# Editing a nanobody against an Actinomycetota PASTA domain

The starting design was a 119-residue nanobody, modelled with its CDR loops and framework against the strands of a PASTA domain-containing protein from Actinomycetota. All structures and binding effects described here came from computation, not experiment. Numbering is sequential along each chain rather than by an antibody scheme.

Target sequence: MANTRVHRLISDGPPIRTWVMPDLGGLGRQRAESWVEDSGFRVTVRQVRITGRPAGTVVGQLPLAGYPIRSNDIVELTVAR

Starting design: QVQLVESGGGLVQPGGSLRLSCAASGFTISDYSMYWVRQAPGKGPEWLSHMGPDGGFIKYTDSVKGRFTISRDNAKNTLYLQMNSLKPDDTAVYYCVAYGGGRGRNTYWGQGTQVTVSS

Structure prediction before any mutation:
């Protein structure tokens, strides 16, 4: 396609898809990471020390549950250590 | 280098007030969702409040609604938390967090500022 046309609202590439971020709290780290990657998002992990929680438990996330997330966005999991 | 630096913490009596500031450098907060998170000793993080890049979409957790107010000043590249009617249960390290969604934008955490509410 020659780039001589007026730009359309819809780009020449596929539409950007938006999903609703689920609540991953309480999952084990491996399970949460697998869900994130299998869903098409990138994942990073931040660890925090918490008394009385099993190591590897998800205790926080960004984006928060219920918020929009788009393909290739990063999910940051906060995980007990 | 990217930094978020929290300040304004300290020792305060129950019922008192503090105003926390979070100064950002190395990036512009106007493109980020901004969060306040606290962590008391031995407890998990508590996501207190956040706001969207344009200053809207403001939310608070129930434990702080009506007592805490989040705000930002994009011209000063600074996020604020006004904390009123402080209680001993508010004792924690308070962190500023910036989330940009991952399109060339990382998540950034400050080092935290200690707030202690005690008689």
């Amino acid at each position: 396609m020659a780039n001589t046309r007026v730009h359309r609202l819809i780009s020449d590439g596929p539409p950007i898809r938006t999903w609703v971020m689920p609540d991953l709290g309480g999952l084990g780290r491996q399970r949460a990471e697998s869900w994130v990657e299998d869903s098409g998002f990138r994942v990073t992990v931040r660890q925090v020390r918490i008394t009385g929680r099993p190591a590897g438990t998800v205790v926080g996330q960004l984006p928060l549950a219920g918020y929009p997330i788009r393909s290739n966005d990063i999910v940051e999991l906060t995980v007990a250590r | 280098q990217v930094q978020l630096v929290e300040s304004g913490g300290g020792l305060v009596q129950p019922g008192g007030s503090l105003r926390l500031s979070c100064a950002a450098s190395g990036f512009t907060i106007s493109d980020y969702s901004m969060y306040w998170v606290r962590q008391a000793p031995g407890k998990g993080p508590e996501w207190l409040s956040h706001m969207g890049p344009d200053g809207g979409f403001i939310k608070y957790t129930d434990s702080v609604k009506g007592r805490f107010t989040i705000s930002r000043d994009n011209a000063k590249n600074t996020l604020y938390l006004q904390m009123n009617s402080l209680k001993p249960d508010d004792t924690a390290v308070y962190y500023c967090v910036a989330y940009g969604g991952g399109r060339g934008r990382n998540t950034y955490w400050g080092q935290g500022t200690q707030v202690t509410v005690s008689s």

Binder Tyr35 and Trp47 covered target Leu62 and Leu64, while binder His50 lay against target Tyr67 and hydrogen-bonded to it. In CDR3, Tyr99 rested on target Leu62 and Pro63 and, like Gly101, hydrogen-bonded to the backbone of target Ile74. From the framework, Trp109 met target Arg46 and Glu76, Pro45 met target Val59, and Gly42 formed a backbone hydrogen bond with target Thr51. Each variant was built on, and compared with, the best design so far, termed the incumbent.

## Y35W and T107I

Binder Tyr35, in CDR1, lay against target Leu62 and Leu64, and Thr107, in CDR3, against target Glu76. The predicted affinity of this variant improved, and it became the incumbent. Trp35 kept the leucines and reached target Tyr67, while Ile107 added target Leu62 and Ile74. Elsewhere, binder Gln39 met target Val48, and binder Arg105 replaced Gly102 in hydrogen-bonding to target Arg42. Larger nonpolar side chains probably covered this hydrophobic surface better, although the two contributions could not be separated.

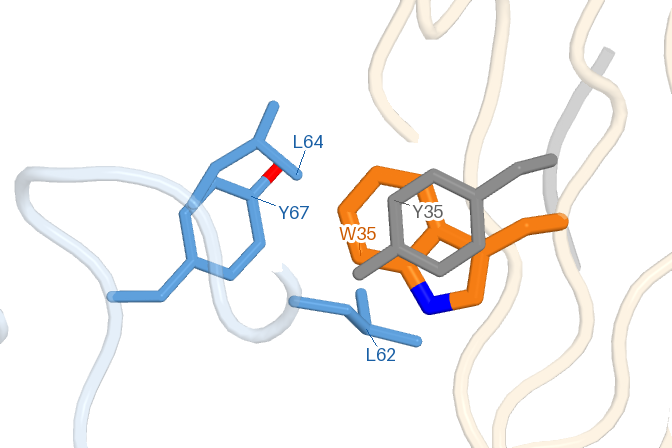
Y35W is shown with target Leu62, Leu64 and Tyr67, with the old side chain gray, the new one orange and target residues blue. Here and below, any dashes link polar atoms that lie close in one sampled model; the text goes by what most predictions agree on, which may be fewer bonds.

## K59G and Y99I

Binder Lys59, in CDR2, only grazed target Tyr67, whereas Tyr99 contacted target Leu62, Pro63 and Ile74 and hydrogen-bonded to the Ile74 backbone. The pair was computed to be strongly destabilizing for binding, and no reliable pose emerged. Isoleucine lacks tyrosine's ring and hydroxyl, a plausible cause, but the glycine may also have contributed.

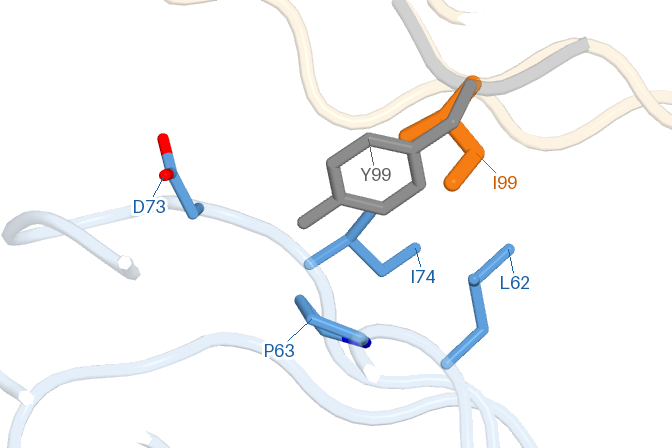
Y99I is overlaid on the earlier pose with target Leu62, Pro63, Asp73 and Ile74.

## Y99K and I107H

Both edits replaced CDR3 residues that touched target Leu62 and Ile74; Tyr99 also met target Pro63, and Ile107 target Glu76. Together they were predicted to disfavor complex formation strongly. The variant could not be placed with confidence, perhaps because charged and polar groups were poorly suited to a largely nonpolar patch.

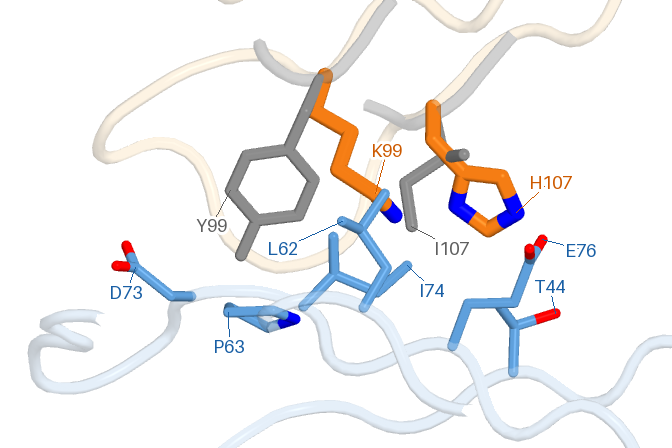
Y99K and I107H are overlaid on the earlier pose with target Thr44, Leu62, Pro63, Asp73, Ile74 and Glu76.

## R103Y

Binder Arg103, in CDR3, made only marginal contact with target Asp73. With tyrosine there, the nanobody was expected to bind about as readily as before, and the incumbent was retained. Tyr103 settled against target Asn72. This peripheral position apparently needed no positive charge and gained little from a ring.

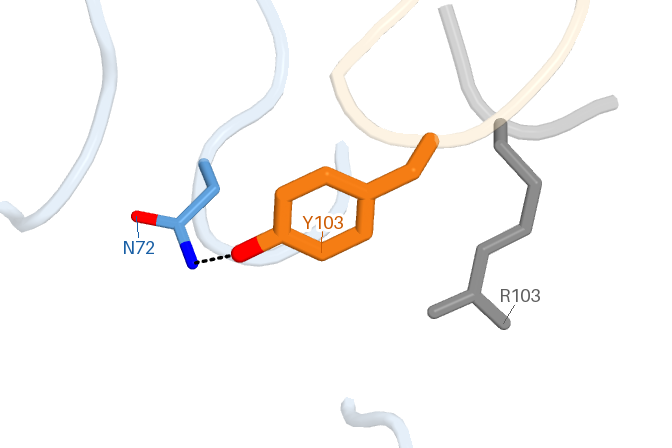
R103Y is shown with target Asn72, the old binder overlaid on the new pose.

## R103W and G104A

Beside binder Arg103, which brushed target Asp73, Gly104 formed a backbone hydrogen bond with the backbone of target Ile74. The variant fell far below the incumbent in predicted binding and had no dependable pose. Since position 103 had accepted tyrosine, the bulkier tryptophan or a change in loop shape from the combined edits may have been responsible.

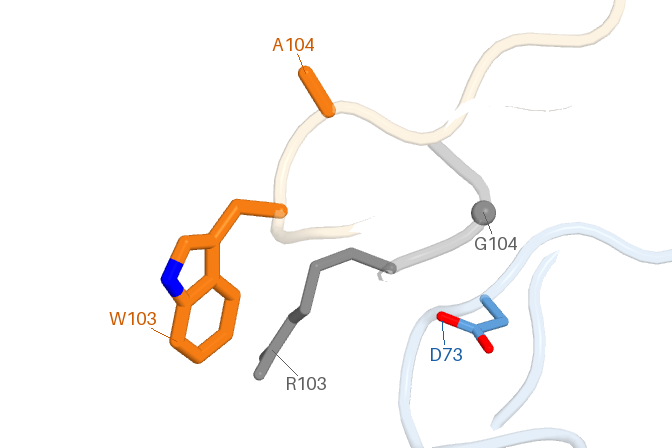
R103W and G104A are overlaid on the earlier pose with target Asp73.

## R105W

Binder Arg105, in CDR3, hydrogen-bonded through its backbone to target Arg42. For the R105W variant, computed affinity declined sharply, and the pose became uncertain. Tryptophan retains the backbone groups, so its rigid bulk may have been difficult to fit where a slender, flexible side chain had been.

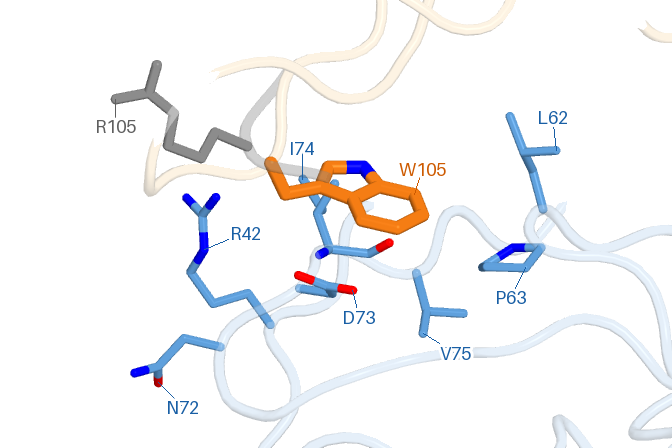
R105W is overlaid on the earlier pose with target Arg42, Leu62, Pro63, Asn72, Asp73, Ile74 and Val75.

## G101T

In the incumbent, CDR3 residue Gly101 had no persistent contact with the target. Threonine was predicted to stabilize binding, and the variant became the incumbent. Thr101 itself only grazed target Asp73, but binder Gly102 gained backbone hydrogen bonds to target Arg42 and Asp73, and binder Asn106 gained one to Arg42. The branched residue may have restricted the loop to a shape that positioned its neighbors better.

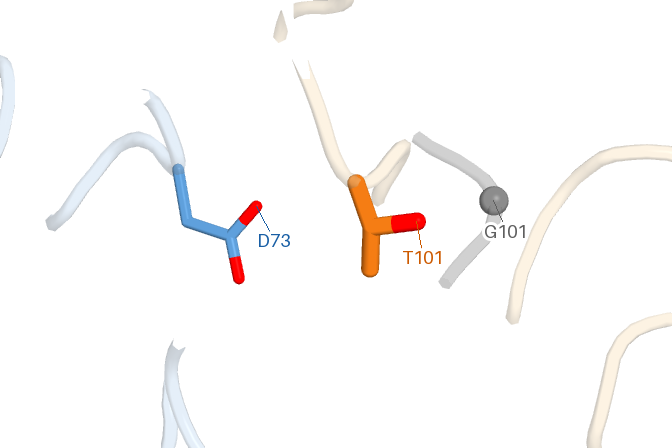
G101T is shown with target Asp73, the old binder overlaid on the new pose.

## T101K and R105D

Binder Thr101 lay at the edge of target Asp73, and the Arg105 backbone bonded to target Arg42. In the prediction, these edits weighed heavily against complex formation, leaving no credible pose. Each new charge was opposite to that of the nearby target residue, yet this apparent complementarity was insufficient. Either edit could have disturbed the loop.

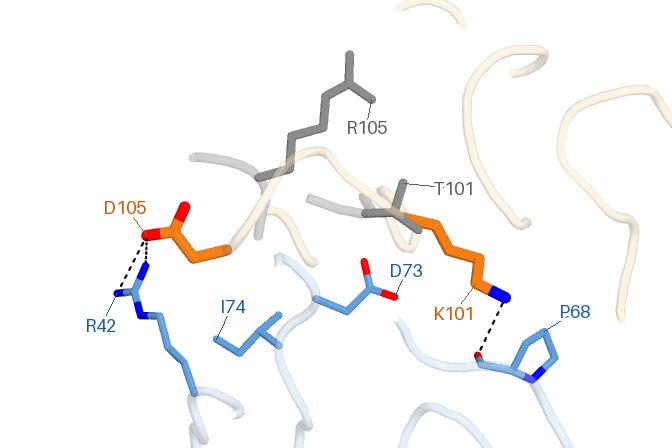
T101K and R105D are shown with target Arg42, Pro68, Asp73 and Ile74.

## G100L

Binder Gly100, in CDR3, lightly touched target Ile74. The leucine variant was predicted to bind much less readily. Leu100 found no lasting partner, and the backbone hydrogen bonds from binder Gly102 and Arg105 to target Arg42 disappeared. Glycine's small size or backbone freedom probably allowed a loop shape that leucine did not.

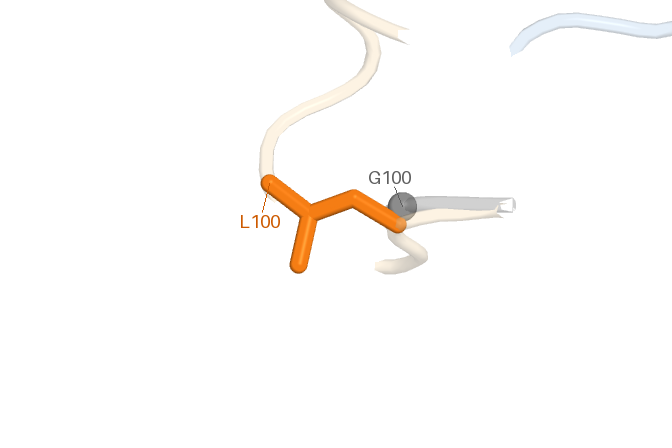
G100L is shown with no target residue close enough to be drawn.

## K59I and G102Y

Binder Lys59 skimmed target Tyr67, while the Gly102 backbone hydrogen-bonded to target Arg42 and Asp73. The variant underperformed the incumbent by a wide margin in computed binding and could not be reliably positioned. A large ring at 102 may have obstructed the backbone's close approach, although the edit at 59 could not be excluded as a cause.

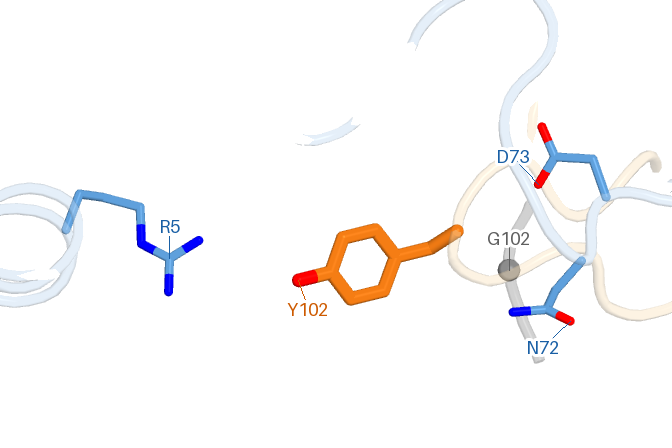
G102Y is overlaid on the earlier pose with target Arg5, Asn72 and Asp73.

## Y99T

This single edit replaced the binder tyrosine that spanned target Leu62, Pro63 and Ile74 and bonded to the Ile74 backbone. Predicted affinity dropped steeply. Thr99 retained only Leu62, and binder Ile107 lost its contact with that residue. New contacts from binder Trp35 to target Pro63 and from binder Thr101 to target Asp73 did not compensate. Threonine carries a hydroxyl but was probably too short to fill the site or reach the Ile74 backbone.

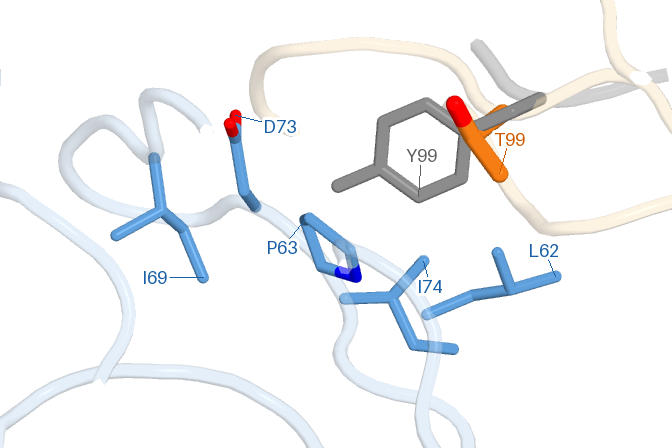
Y99T is shown with target Leu62, Pro63, Ile69, Asp73 and Ile74.

## G52S and G104H

Binder Gly52, in CDR2, had no consistent target contact, and Gly104, in CDR3, now only brushed target Arg42. The pair was computed to be stabilizing for binding and was carried forward. Neither new side chain engaged the target steadily. Instead, binder Arg105 gained packing against target Asn72 and a hydrogen bond to its backbone, while sitting near the like charge of target Arg42. The backbone hydrogen bonds from binder Gly102 and Arg105 were lost. An indirect rearrangement of CDR3 was plausible, but these mixed changes did not clearly explain the gain or assign it to either edit.

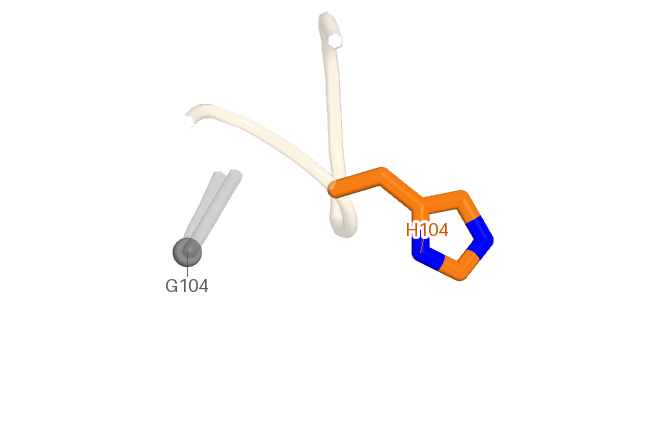
G104H is shown with the old binder overlaid on the new pose and no target residue close enough to be drawn.

## I107N

Binder Ile107 rested against target Ile74 and Glu76. Asparagine was predicted to disfavor complex formation markedly. Asn107 kept only a faint contact with Glu76, and packing was also lost between binder His50 and target Tyr67 and between binder Arg105 and target Ile74. The position appeared to need nonpolar bulk beside Ile74, consistent with the earlier gain when isoleucine replaced threonine alongside Y35W.

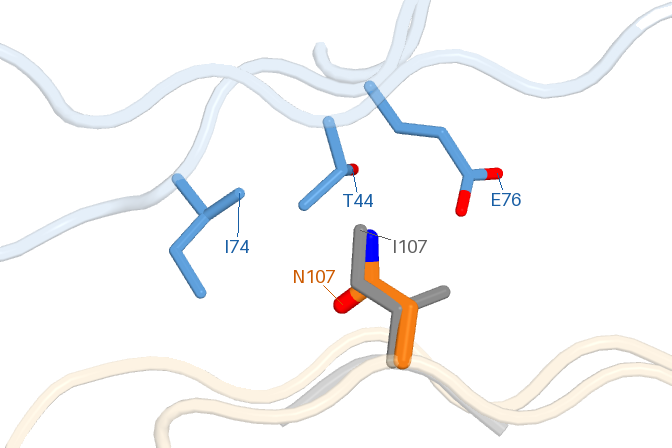
I107N is shown with target Thr44, Ile74 and Glu76.

## Y99L and R105Q

Binder Tyr99 held its site on target Leu62, Pro63 and Ile74, and Arg105 lay along target Arg42, Asn72 and Ile74. The variant was expected to bind far less readily. Leu99 kept Leu62 and Pro63 but lost both the packing and the hydrogen bond at Ile74. Gln105 removed the like-charge pairing and hydrogen-bonded to Arg42, yet it too lost Ile74. Reduced coverage of Ile74 probably outweighed the added polar contacts.

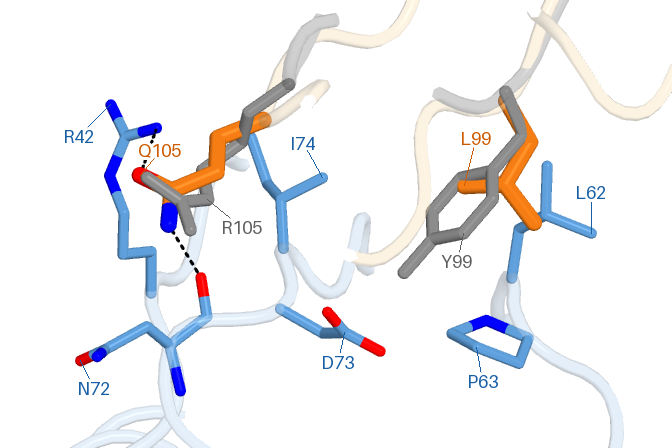
Y99L and R105Q are shown with target Arg42, Leu62, Pro63, Asn72, Asp73 and Ile74.

## Y99D and G102I

Binder Tyr99 occupied the Leu62, Pro63 and Ile74 patch of the target, while Gly102 now only skirted target Asp73. Predicted binding stood far below that of the incumbent, with no trustworthy pose. Aspartate would put a short, charged group on a nonpolar surface near Asp73, and isoleucine could have constrained the loop; their effects were not separable.

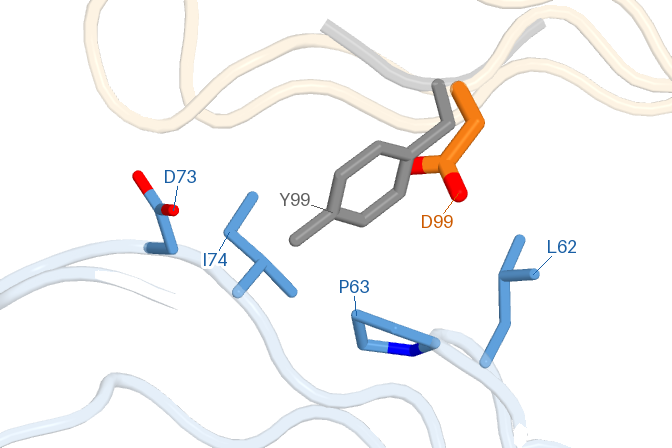
Y99D is overlaid on the earlier pose with target Leu62, Pro63, Asp73 and Ile74.

## F57Y and Y99K

Binder Phe57, in CDR2, grazed target Tyr67, and Tyr99 combined nonpolar packing with its bond to the target Ile74 backbone. Computed affinity declined greatly. Tyr57 remained marginal, while Lys99 still reached Leu62, Pro63 and Ile74 but lacked the hydrogen bond. Binder Thr101 and Arg105 lost their packing against target Asp73 and Ile74, respectively. Although F57Y was not tested alone, the result suggested that reach could not substitute for tyrosine's ring and hydroxyl.

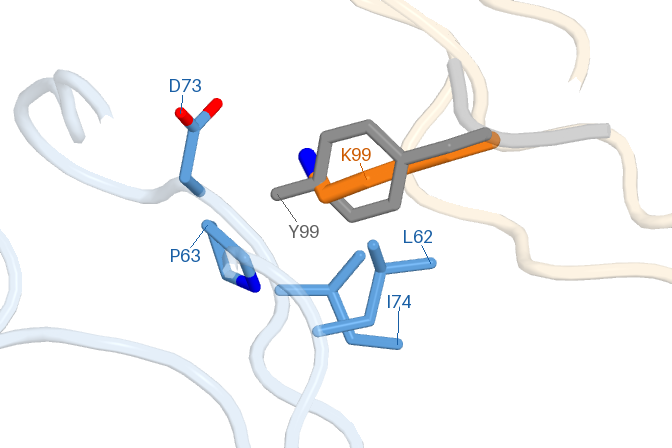
Y99K is shown with target Leu62, Pro63, Asp73 and Ile74.

## Y99A

This edit cut binder Tyr99, which contacted target Leu62, Pro63 and Ile74, back to a methyl group. It was predicted to be severely destabilizing for binding. Ala99 scarcely reached Leu62, and binder Thr101 and Arg105 again lost their packing against target Asp73 and Ile74. The tyrosine therefore seemed to support neighboring CDR3 contacts as well as making its own.

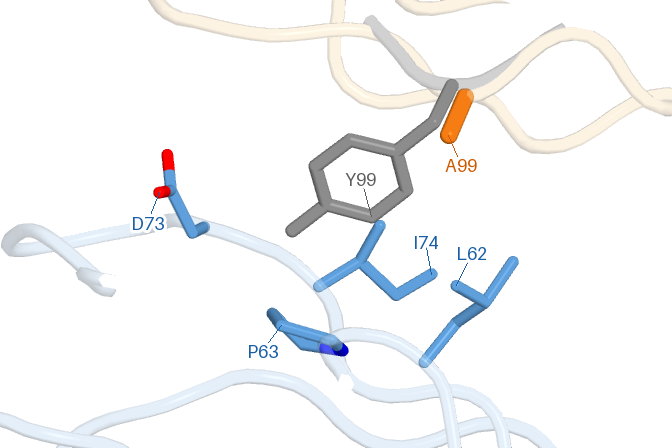
Y99A is shown with target Leu62, Pro63, Asp73 and Ile74.

## Final design and what the target favors

The best design carried Y35W, G52S, G101T, G104H and T107I. Its predicted binding was far better than that of the starting design, and its interface was modelled with confidence.

Final design: QVQLVESGGGLVQPGGSLRLSCAASGFTISDYSMWWVRQAPGKGPEWLSHMSPDGGFIKYTDSVKGRFTISRDNAKNTLYLQMNSLKPDDTAVYYCVAYGTGRHRNIYWGQGTQVTVSS

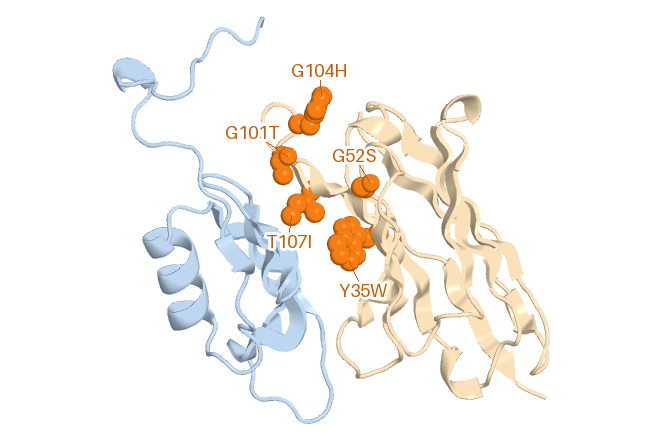
The whole final complex is shown with the target pale blue, the binder pale orange and side chains that differ from the start as orange spheres.

The predictions favor broad aromatic and aliphatic coverage of target Leu62, Pro63, Leu64, Tyr67 and Ile74. On the binder, this means tyrosine at 99, combining packing with a backbone hydrogen bond, nonpolar isoleucine at 107, and tryptophan at 35, whose benefit was seen only together with T107I. Binder Gln39, Gly42, Pro45, Trp47, His50 and Trp109 also carried the interface but were never varied.

Along target Arg42, Asn72 and Asp73, the predictions appear to favor a suitable CDR3 shape over simple charge matching: glycine at 100, threonine at 101 and a long, flexible arginine at 105. Position 103 accepted arginine or tyrosine, and Ser52 and His104 were favored as a pair. The changes to avoid are any of the tested replacements for Tyr99, a polar residue at 107, leucine at 100, tryptophan at 105 and, less certainly because it was tested only in paired edits, a bulky residue at 102.